How does a binder grip a surface that is partly greasy and partly charged? This site, on a LysR family transcriptional regulator from the Pseudomonas syringae group, presents small hydrophobic side chains on helices, bordered by arginines, acids and serines. A binder has to cover the former without leaving the latter short of polar partners. Ours is a nanobody, with both chains numbered sequentially rather than by an antibody scheme.

The target: MAMDRLKAMANFVRIVDSGSLSAAADITGQSVASLVRSLAALESHLGVRLLNRSTRRMALTDEGEEYLHWSRRMLADFDDMEHRLDGRDGVVLTVA

The starting nanobody: QVQLVESGGGLVQPGGSLRLSCAASGSISSMLLIGWYRQAPGEQRESVASMLPDGSTNYADSVKGRFTISRDNAKNTVALQMNSLKPEDTAVYYCHAIVGEGRGPVDYWGQGTQVTVSS

Computed backbone of the complex, before any changes:
């Protein structure tokens, strides 16, 4: 459950940073369908809309802007934690 | 719920064309994505083409420039125009949709239509 949310947060940030679901799919190597599913599941879990999907341009809702800010911070902290564990000649860790 | 019905499959020679159609009915107001998958014998089902609510499209690399997805909003149909067909395009083609429902996204699939490309 927590790992699914972390991946969903990362997908959401990539969608916003890339400017479209299609661009995010290209960058992440995920299908457009997977990202559509991920975003819809995240919004359903949160009970709010993060993006307006019916407009020609992707637009964040107010809730989407707040969630984006938190998501960026949490993902940066997660990356920092993993970086501290990564060694050139030492232990190689695999996250499941 | 949502029902998807495909038509237009058949046998065609290499280099030929086919047009697949998918009629969508039911609770489709929250359609998040509609498109086409295919599955050849012994292979996993793969995405071929999809369309988002804003009309943007996505294609598998193997079909780019040959296949075109389009939508007829008046008839609630989506079509796949397949040109320059190759033997490797032989597969069962499935209409696919993702619909937003109260407890999250739900995938719907058609029954599939056979496309065979053979000389």
């Amino acid at each position: 459950m927590a790992m699914d949310r972390l991946k969903a947060m990362a997908n959401f940030v990539r969608i916003v940073d890339s400017g479209s679901l299609s661009a995010a799919a290209d960058i992440t190597g995920q299908s457009v369908a997977s990202l559509v599913r991920s975003l819809a599941a995240l919004e359903s879990h949160l009970g709010v809309r993060l993006l307006n999907r019916s407009t020609r341009r992707m637009a964040l809702t107010d809730e989407g802007e707040e969630y984006l800010h938190w998501s960026r911070r949490m993902l940066a902290d997660f990356d920092d934690m993993e970086h501290r564990l990564d060694g050139r000649d030492g232990v190689v860790l695999t996250v499941a | 719920q949502v029902q998807l019905v495909e038509s237009g499959g058949g046998l065609v020679q290499p280099g030929g064309s086919l047009r697949l159609s998918c009629a969508a009915s039911g609770s489709i107001s929250s359609m998040l994505l509609i498109g086409w998958y295919r599955q050849a014998p012994g292979e996993q089902r793969e995405s071929v083409a999809s369309m988002l609510p804003d009309g943007s499209t996505n294609y598998a690399d193997s079909v780019k420039g040959r296949f075109t997805i389009s939508r007829d909003n008046a008839k609630n149909t989506v079509a796949l125009q397949m040109n320059s067909l190759k033997p490797e395009d032989t597969a069962v083609y499935y209409c696919h949709a993702i619909v937003g429902e109260g407890r999250g996204p739900v995938d719907y699939w058609g029954q599939g239509t056979q496309v065979t490309v053979s000389s």

Every structure and binding verdict here comes from computation, not measurement. Each candidate is made from the template, the best design so far, and compared with it.

## Replacements in CDR2 and CDR3

In CDR2, the binder's N58 hydrogen-bonds to target S22 and touches V32. In CDR3, I98 rests on target A33, V36 and R37, the G104 backbone bonds to S44, and P105 lies against R37, A40 and A41. If N58H/I98L/G104S/P105L were the only difference from the template, would predicted binding stay the same?

No, it would fall sharply. The candidate has no dependable pose, so its contacts cannot be read. Replacing glycine and proline may reshape CDR3, but no single replacement can be blamed.

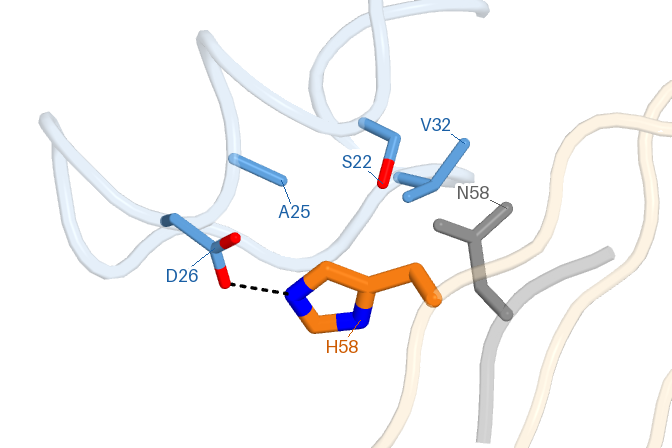
N58H near target S22, D26 and V32, with the old side chain gray, the new one orange and target residues blue. Here and below, any dashes link polar atoms that lie close in one sampled model; the text counts only contacts that most of the models share.

## Tyrosine and glutamate

The binder's L52 nestles against target L21 and V32, while P105 covers R37, A40 and A41. Would you estimate that L52Y/P105E strengthens, weakens or preserves binding?

It weakens it greatly, by this estimate, and the pose becomes uncertain. Tyrosine may be too bulky for the leucine's place, and glutamate brings a charge up against alanines.

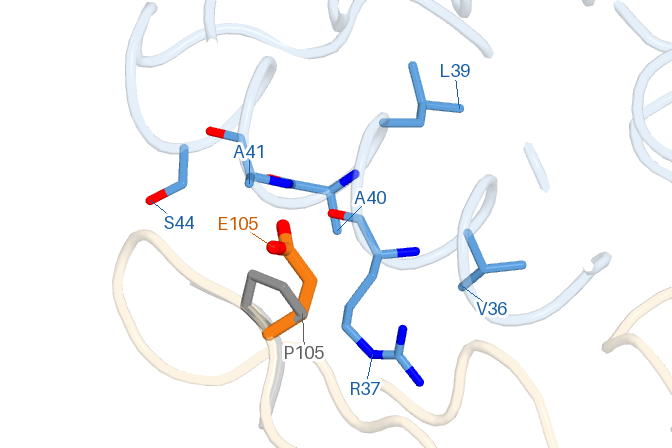
P105E near target R37, A40 and A41, with the variant laid onto the earlier design's pose.

## Positions 58 and 103

The binder's R103 only grazes target S44, whereas N58 bonds to S22. Is N58H/R103G predicted to be a poorer binder than the template?

No, about an equivalent one, and the template stays. H58 still touches target V32 but loses the S22 bond, and G103 remains marginal. The binder's L32 and I98 also let go of target R53 and R37, respectively. Apparently these contacts can be spared in this setting.

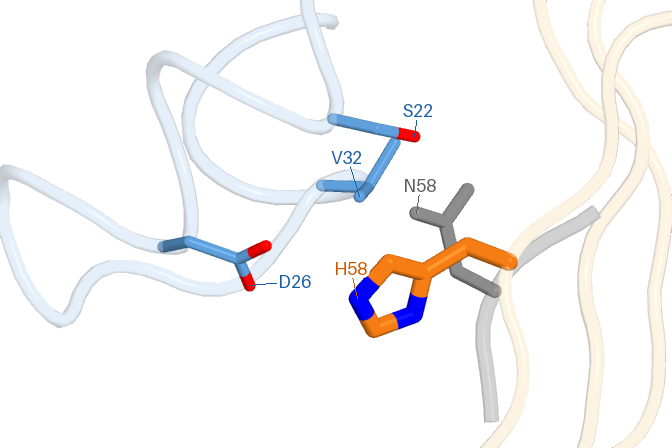
N58H beside target S22, D26 and V32.

## Positions 52 and 104

L52Y/G104A enlarges the binder's leucine on target L21 and V32, and adds a methyl group to the glycine bonded to S44. Does it do anything to predicted binding?

Yes, it weakens it severely, leaving no reliable pose. Both candidates with Y52 fare this way, which suggests crowding, although alanine could also disfavor the backbone shape that reaches target S44.

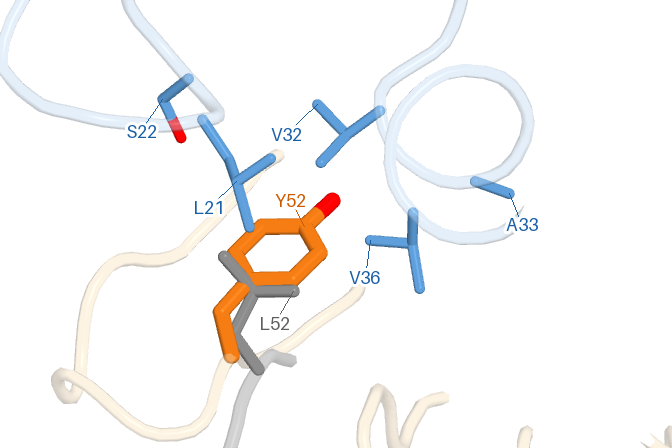
L52Y among target L21, V32 and V36.

## Serine and glutamate

N58S/P105E shortens the binder's partner for target S22 and puts an acid where proline meets R37, A40 and A41. Would it be worth keeping?

No, predicted binding declines steeply, and the model cannot place the binder with confidence. P105E again accompanies a large loss. A nearby arginine may not repay burying a carboxylate against alanines, though glutamate is never tested alone.

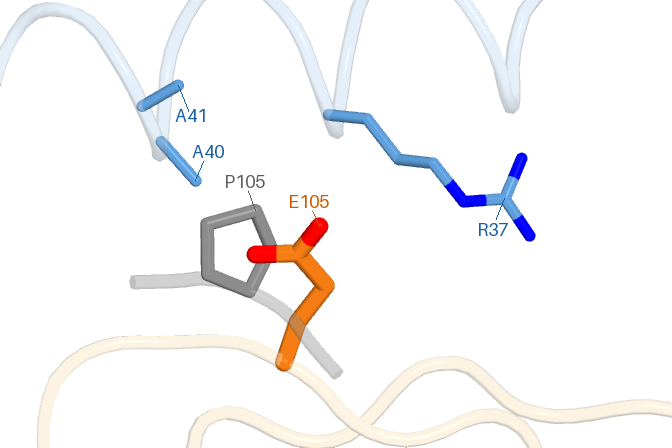
P105E beside target R37, A40 and A41.

## Positions 30 and 100

Neither S30 in the binder's CDR1 nor G100 in CDR3 makes steady contact with the target. Good or bad for predicted binding: S30N/G100R?

Good, and this becomes the template. R100 forms a salt bridge with target E43 and lies along R49, while N30 only brushes R49. The binder's I98 loses touch with target R37. The salt bridge is the likeliest source of the gain, apparently outweighing repulsion from target R49 and R53, but the two replacements are not separated.

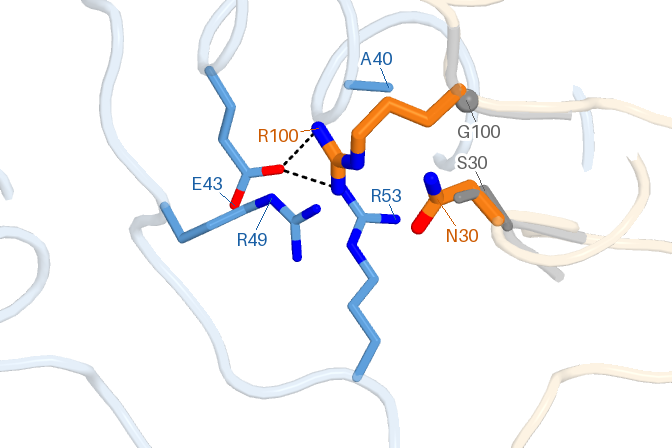
G100R and S30N near target E43, R49 and R53.

## Across CDR2

The binder's L52 sits on target L21 and V32, D54 skims R53, T55 and R56, T57 has no steady partner, and N58 bonds to S22. With L52A/D54S/T57V/N58R, would predicted binding remain the same?

No, it would decrease. R58 bonds to target S22 and gains a salt bridge with D26, and I98 regains R37. S54 stays peripheral and V57 makes no lasting contact. But A52 no longer reaches its hydrophobic partners, and the polar gains probably cannot make up for that.

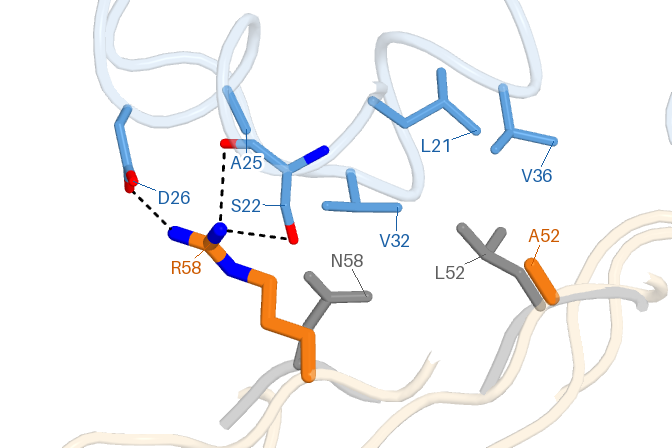
N58R and L52A near target L21, S22, D26 and V32.

## Leucine and histidine

D54L/N58H replaces the binder's aspartate at the edge of target R53, T55 and R56, along with the asparagine bonded to S22. What is your estimate: stronger, weaker or preserved binding?

Much weaker, by this estimate. L54 leans on target S54, T55 and R56, H58 trades the S22 bond for one to D26, and I98 regains R37. Leucine has mostly polar neighbors here, but the contacts hardly explain so large a drop.

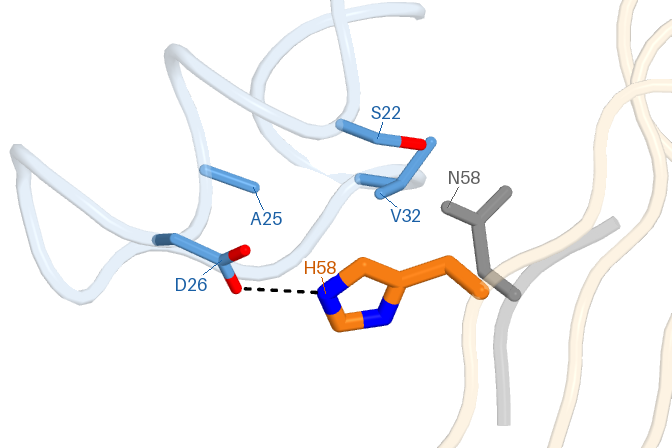
N58H near target S22, A25, D26 and V32.

## Along the target helix

The binder's L33 covers target V32, A33 and V36, I98 shares A33 and V36, P105 meets R37, A40 and A41, and D107 forms a salt bridge with R37. Is L33Q/I98W/P105V/D107E expected to bind more poorly than the template?

Yes, far more poorly, with no trustworthy pose. Polar glutamine and bulky tryptophan plausibly spoil a close hydrophobic fit, though the other replacements may contribute.

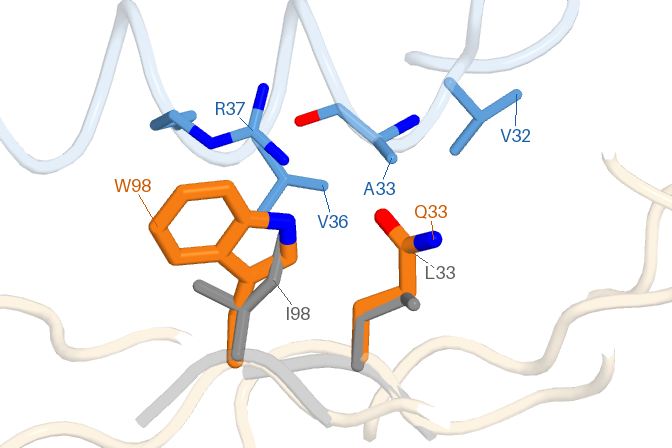
I98W and L33Q near target V32, A33, V36 and R37, with the variant laid onto the earlier design's pose.

## Positions 54 and 57

The binder's D54 lightly touches target R53, T55 and R56, and T57 has no steady contact. Does D54L/T57N change predicted binding at all?

Yes, it weakens it. L54 rests only on target T55, N57 finds no partner, and the binder's S56 gains a bond to target S22. In this pose, leucine seems to bury too little to justify losing an acid near arginines.

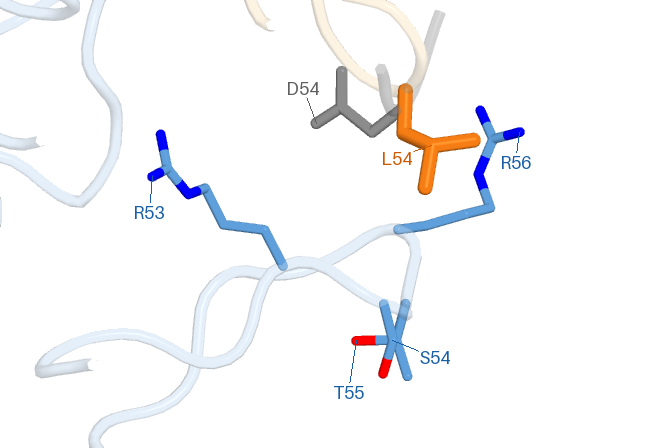
D54L beside target R53, S54, T55 and R56.

## Methionine and proline

The binder's M31 makes no steady contact, and its P53 just reaches target R53. If M31F/P53Q were adopted, would it be worth keeping?

Yes, predicted binding improves, and this is the new template. Neither new side chain adds a contact. Instead, the binder's D54 forms a backbone-to-backbone hydrogen bond with target R53, and I98 and D107 settle against R37. Removing proline may free CDR2 to make that bond, or phenylalanine may reposition the loops.

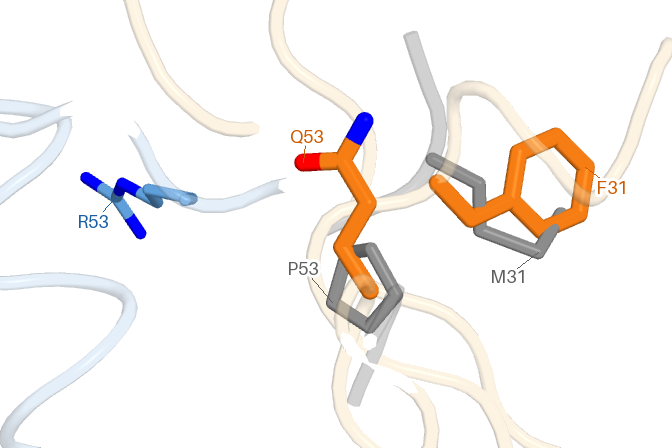
P53Q and M31F, with target R53.

## Histidine and asparagine

The binder's N58 bonds to target S22, while R100 pairs with E43 and lies along R49. Good or bad for predicted binding: N58H/R100N?

Bad. H58 bonds to target D26 instead, N100 merely grazes A40, and the backbone bond from D54 to target R53 disappears. Since N58H was tolerated alongside R103G, the lost salt bridge is the likelier cause, although histidine's effect may depend on its setting.

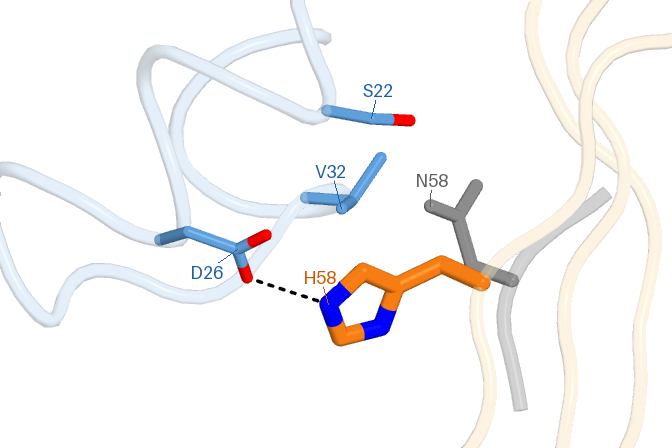
N58H with target S22, D26 and V32.

## Phenylalanine and glutamate

N58F/D107E replaces the binder's partner for target S22 and lengthens the acid paired with R37. Would predicted binding stay where it is?

No, it would drop a long way. E107 keeps the salt bridge, and F58 lies on target S22 and V32 without a hydrogen bond. Meanwhile, the binder's L52 loses target L21 and V32, and L32 loses R53. The ring may be displacing L52 from its patch.

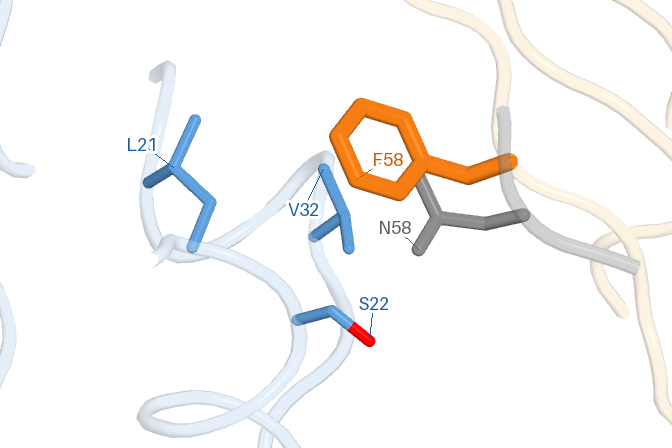
N58F near target L21, S22 and V32.

## Across the three loops

The binder's N30 and F31 have no steady contacts, Q53 brushes target R53, and R100 engages E43 and R49. Do you estimate that N30G/F31M/Q53P/R100G strengthens, weakens or preserves binding?

It weakens it, by this estimate. G30, M31 and G100 hold nothing steadily, P53 stays marginal, and D54 loses its backbone bond to target R53. This is nearly the starting sequence, so the decline fits the undoing of the earlier gains.

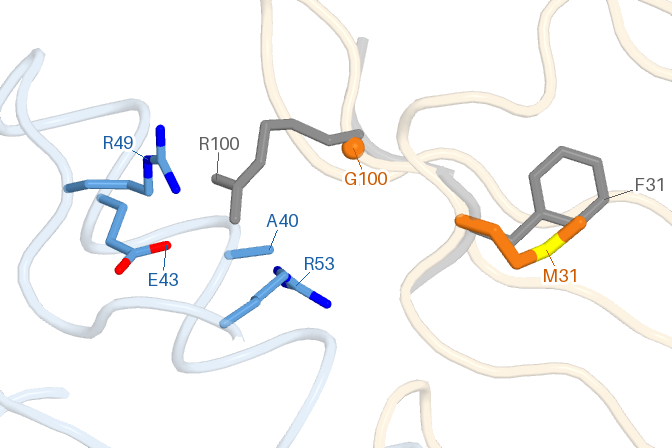
R100G and F31M, with target A40, E43, R49 and R53.

## Positions 98 and 107

The binder's I98 covers target A33, V36 and R37, and D107 pairs with R37. Is I98S/D107E predicted to be a poorer binder?

Yes, much poorer, and its pose is unresolved. Serine would leave a hydrophobic patch uncovered. Glutamate can keep the salt bridge, as we have seen, yet every candidate carrying it loses heavily, so it remains suspect too.

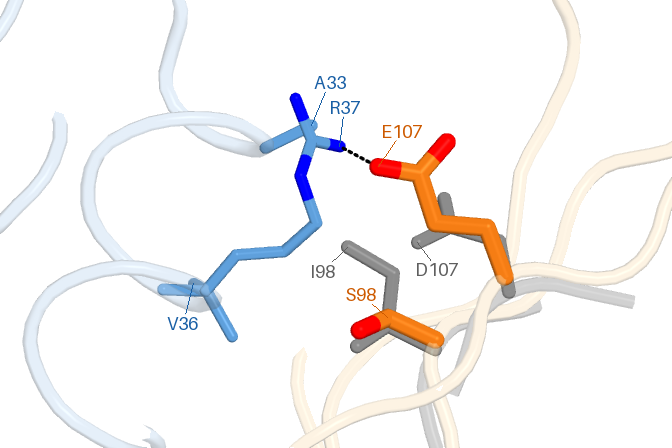
I98S and D107E near target A33, V36 and R37.

## CDR1 and CDR2 together

The binder's L32 rests on target V36 and R53, the D54 backbone bonds to R53, and S56 and T57 lack steady contacts. Does L32P/D54L/S56G/T57N do anything to predicted binding?

Yes, it strengthens it, and the candidate becomes the template. L54 now tucks against target L21, L51, N52 and M58, a largely hydrophobic patch. P32 only brushes target V36, G56 grazes R53, and N57 has no steady partner. The binder's L33 loses target V32, and D107 keeps its salt bridge but lies less closely against R37. R100 is no longer near the like charge of target R53.

Why should leucine suit now, when D54L/T57N lost before? P32 and G56, perhaps with the inherited F31 and Q53, may let CDR2 settle differently and deliver it to a better site. No candidate isolates the cause.

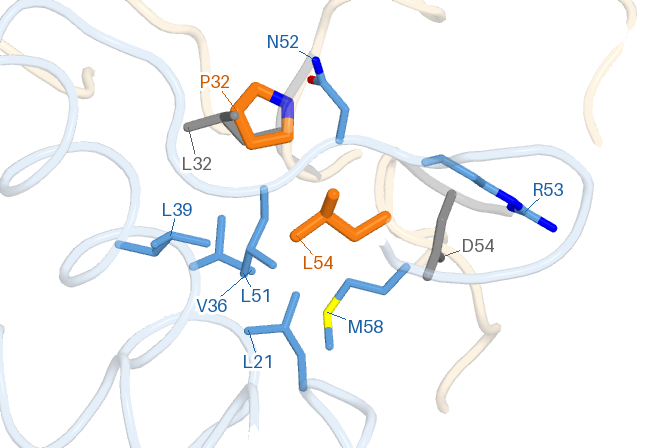
D54L and L32P near target L21, V36, L51, N52 and M58, with the old binder laid onto the new pose.

## What the target wants

The best design overall carries S30N/M31F/L32P/P53Q/D54L/S56G/T57N/G100R. It is predicted to bind far better than the start, with a confidently modelled interface.

Its sequence: QVQLVESGGGLVQPGGSLRLSCAASGSISNFPLIGWYRQAPGEQRESVASMLQLGGNNYADSVKGRFTISRDNAKNTVALQMNSLKPEDTAVYYCHAIVREGRGPVDYWGQGTQVTVSS

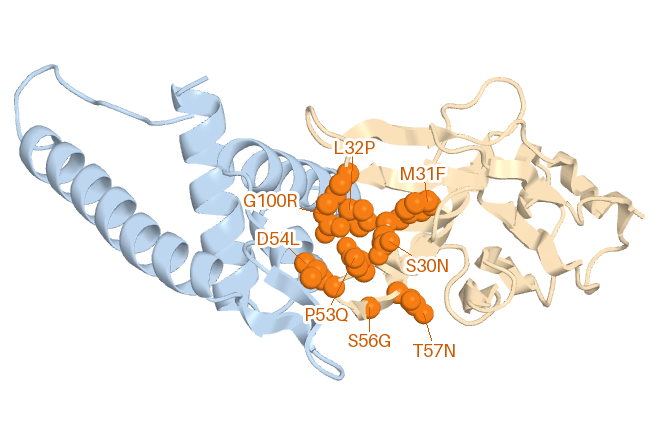
The final complex, target pale blue and binder pale orange, with side chains that differ from the start as orange spheres.

The predictions favor a closely fitted aliphatic center, with binder L33 and I98 on target A33 and V36, L52 on L21 and V32, and P105 on A40 and A41. Leucine at binder position 54 extends it when the loops let it reach target L21, L51 and M58. Around the rim, they favor binder R100 paired with target E43, D107 with R37, N58 bonded to S22, and the G104 backbone bonded to S44.

They disfavor bulky aromatics at binder positions 52, 58 and 98, shrinking 52 or 98, polar groups at 33 or 105, replacing G104, and lengthening D107. These warnings all come from combined replacements, so they are inferences. Above all, the predictions favor adding polar partners at the edge while keeping the hydrophobic center covered.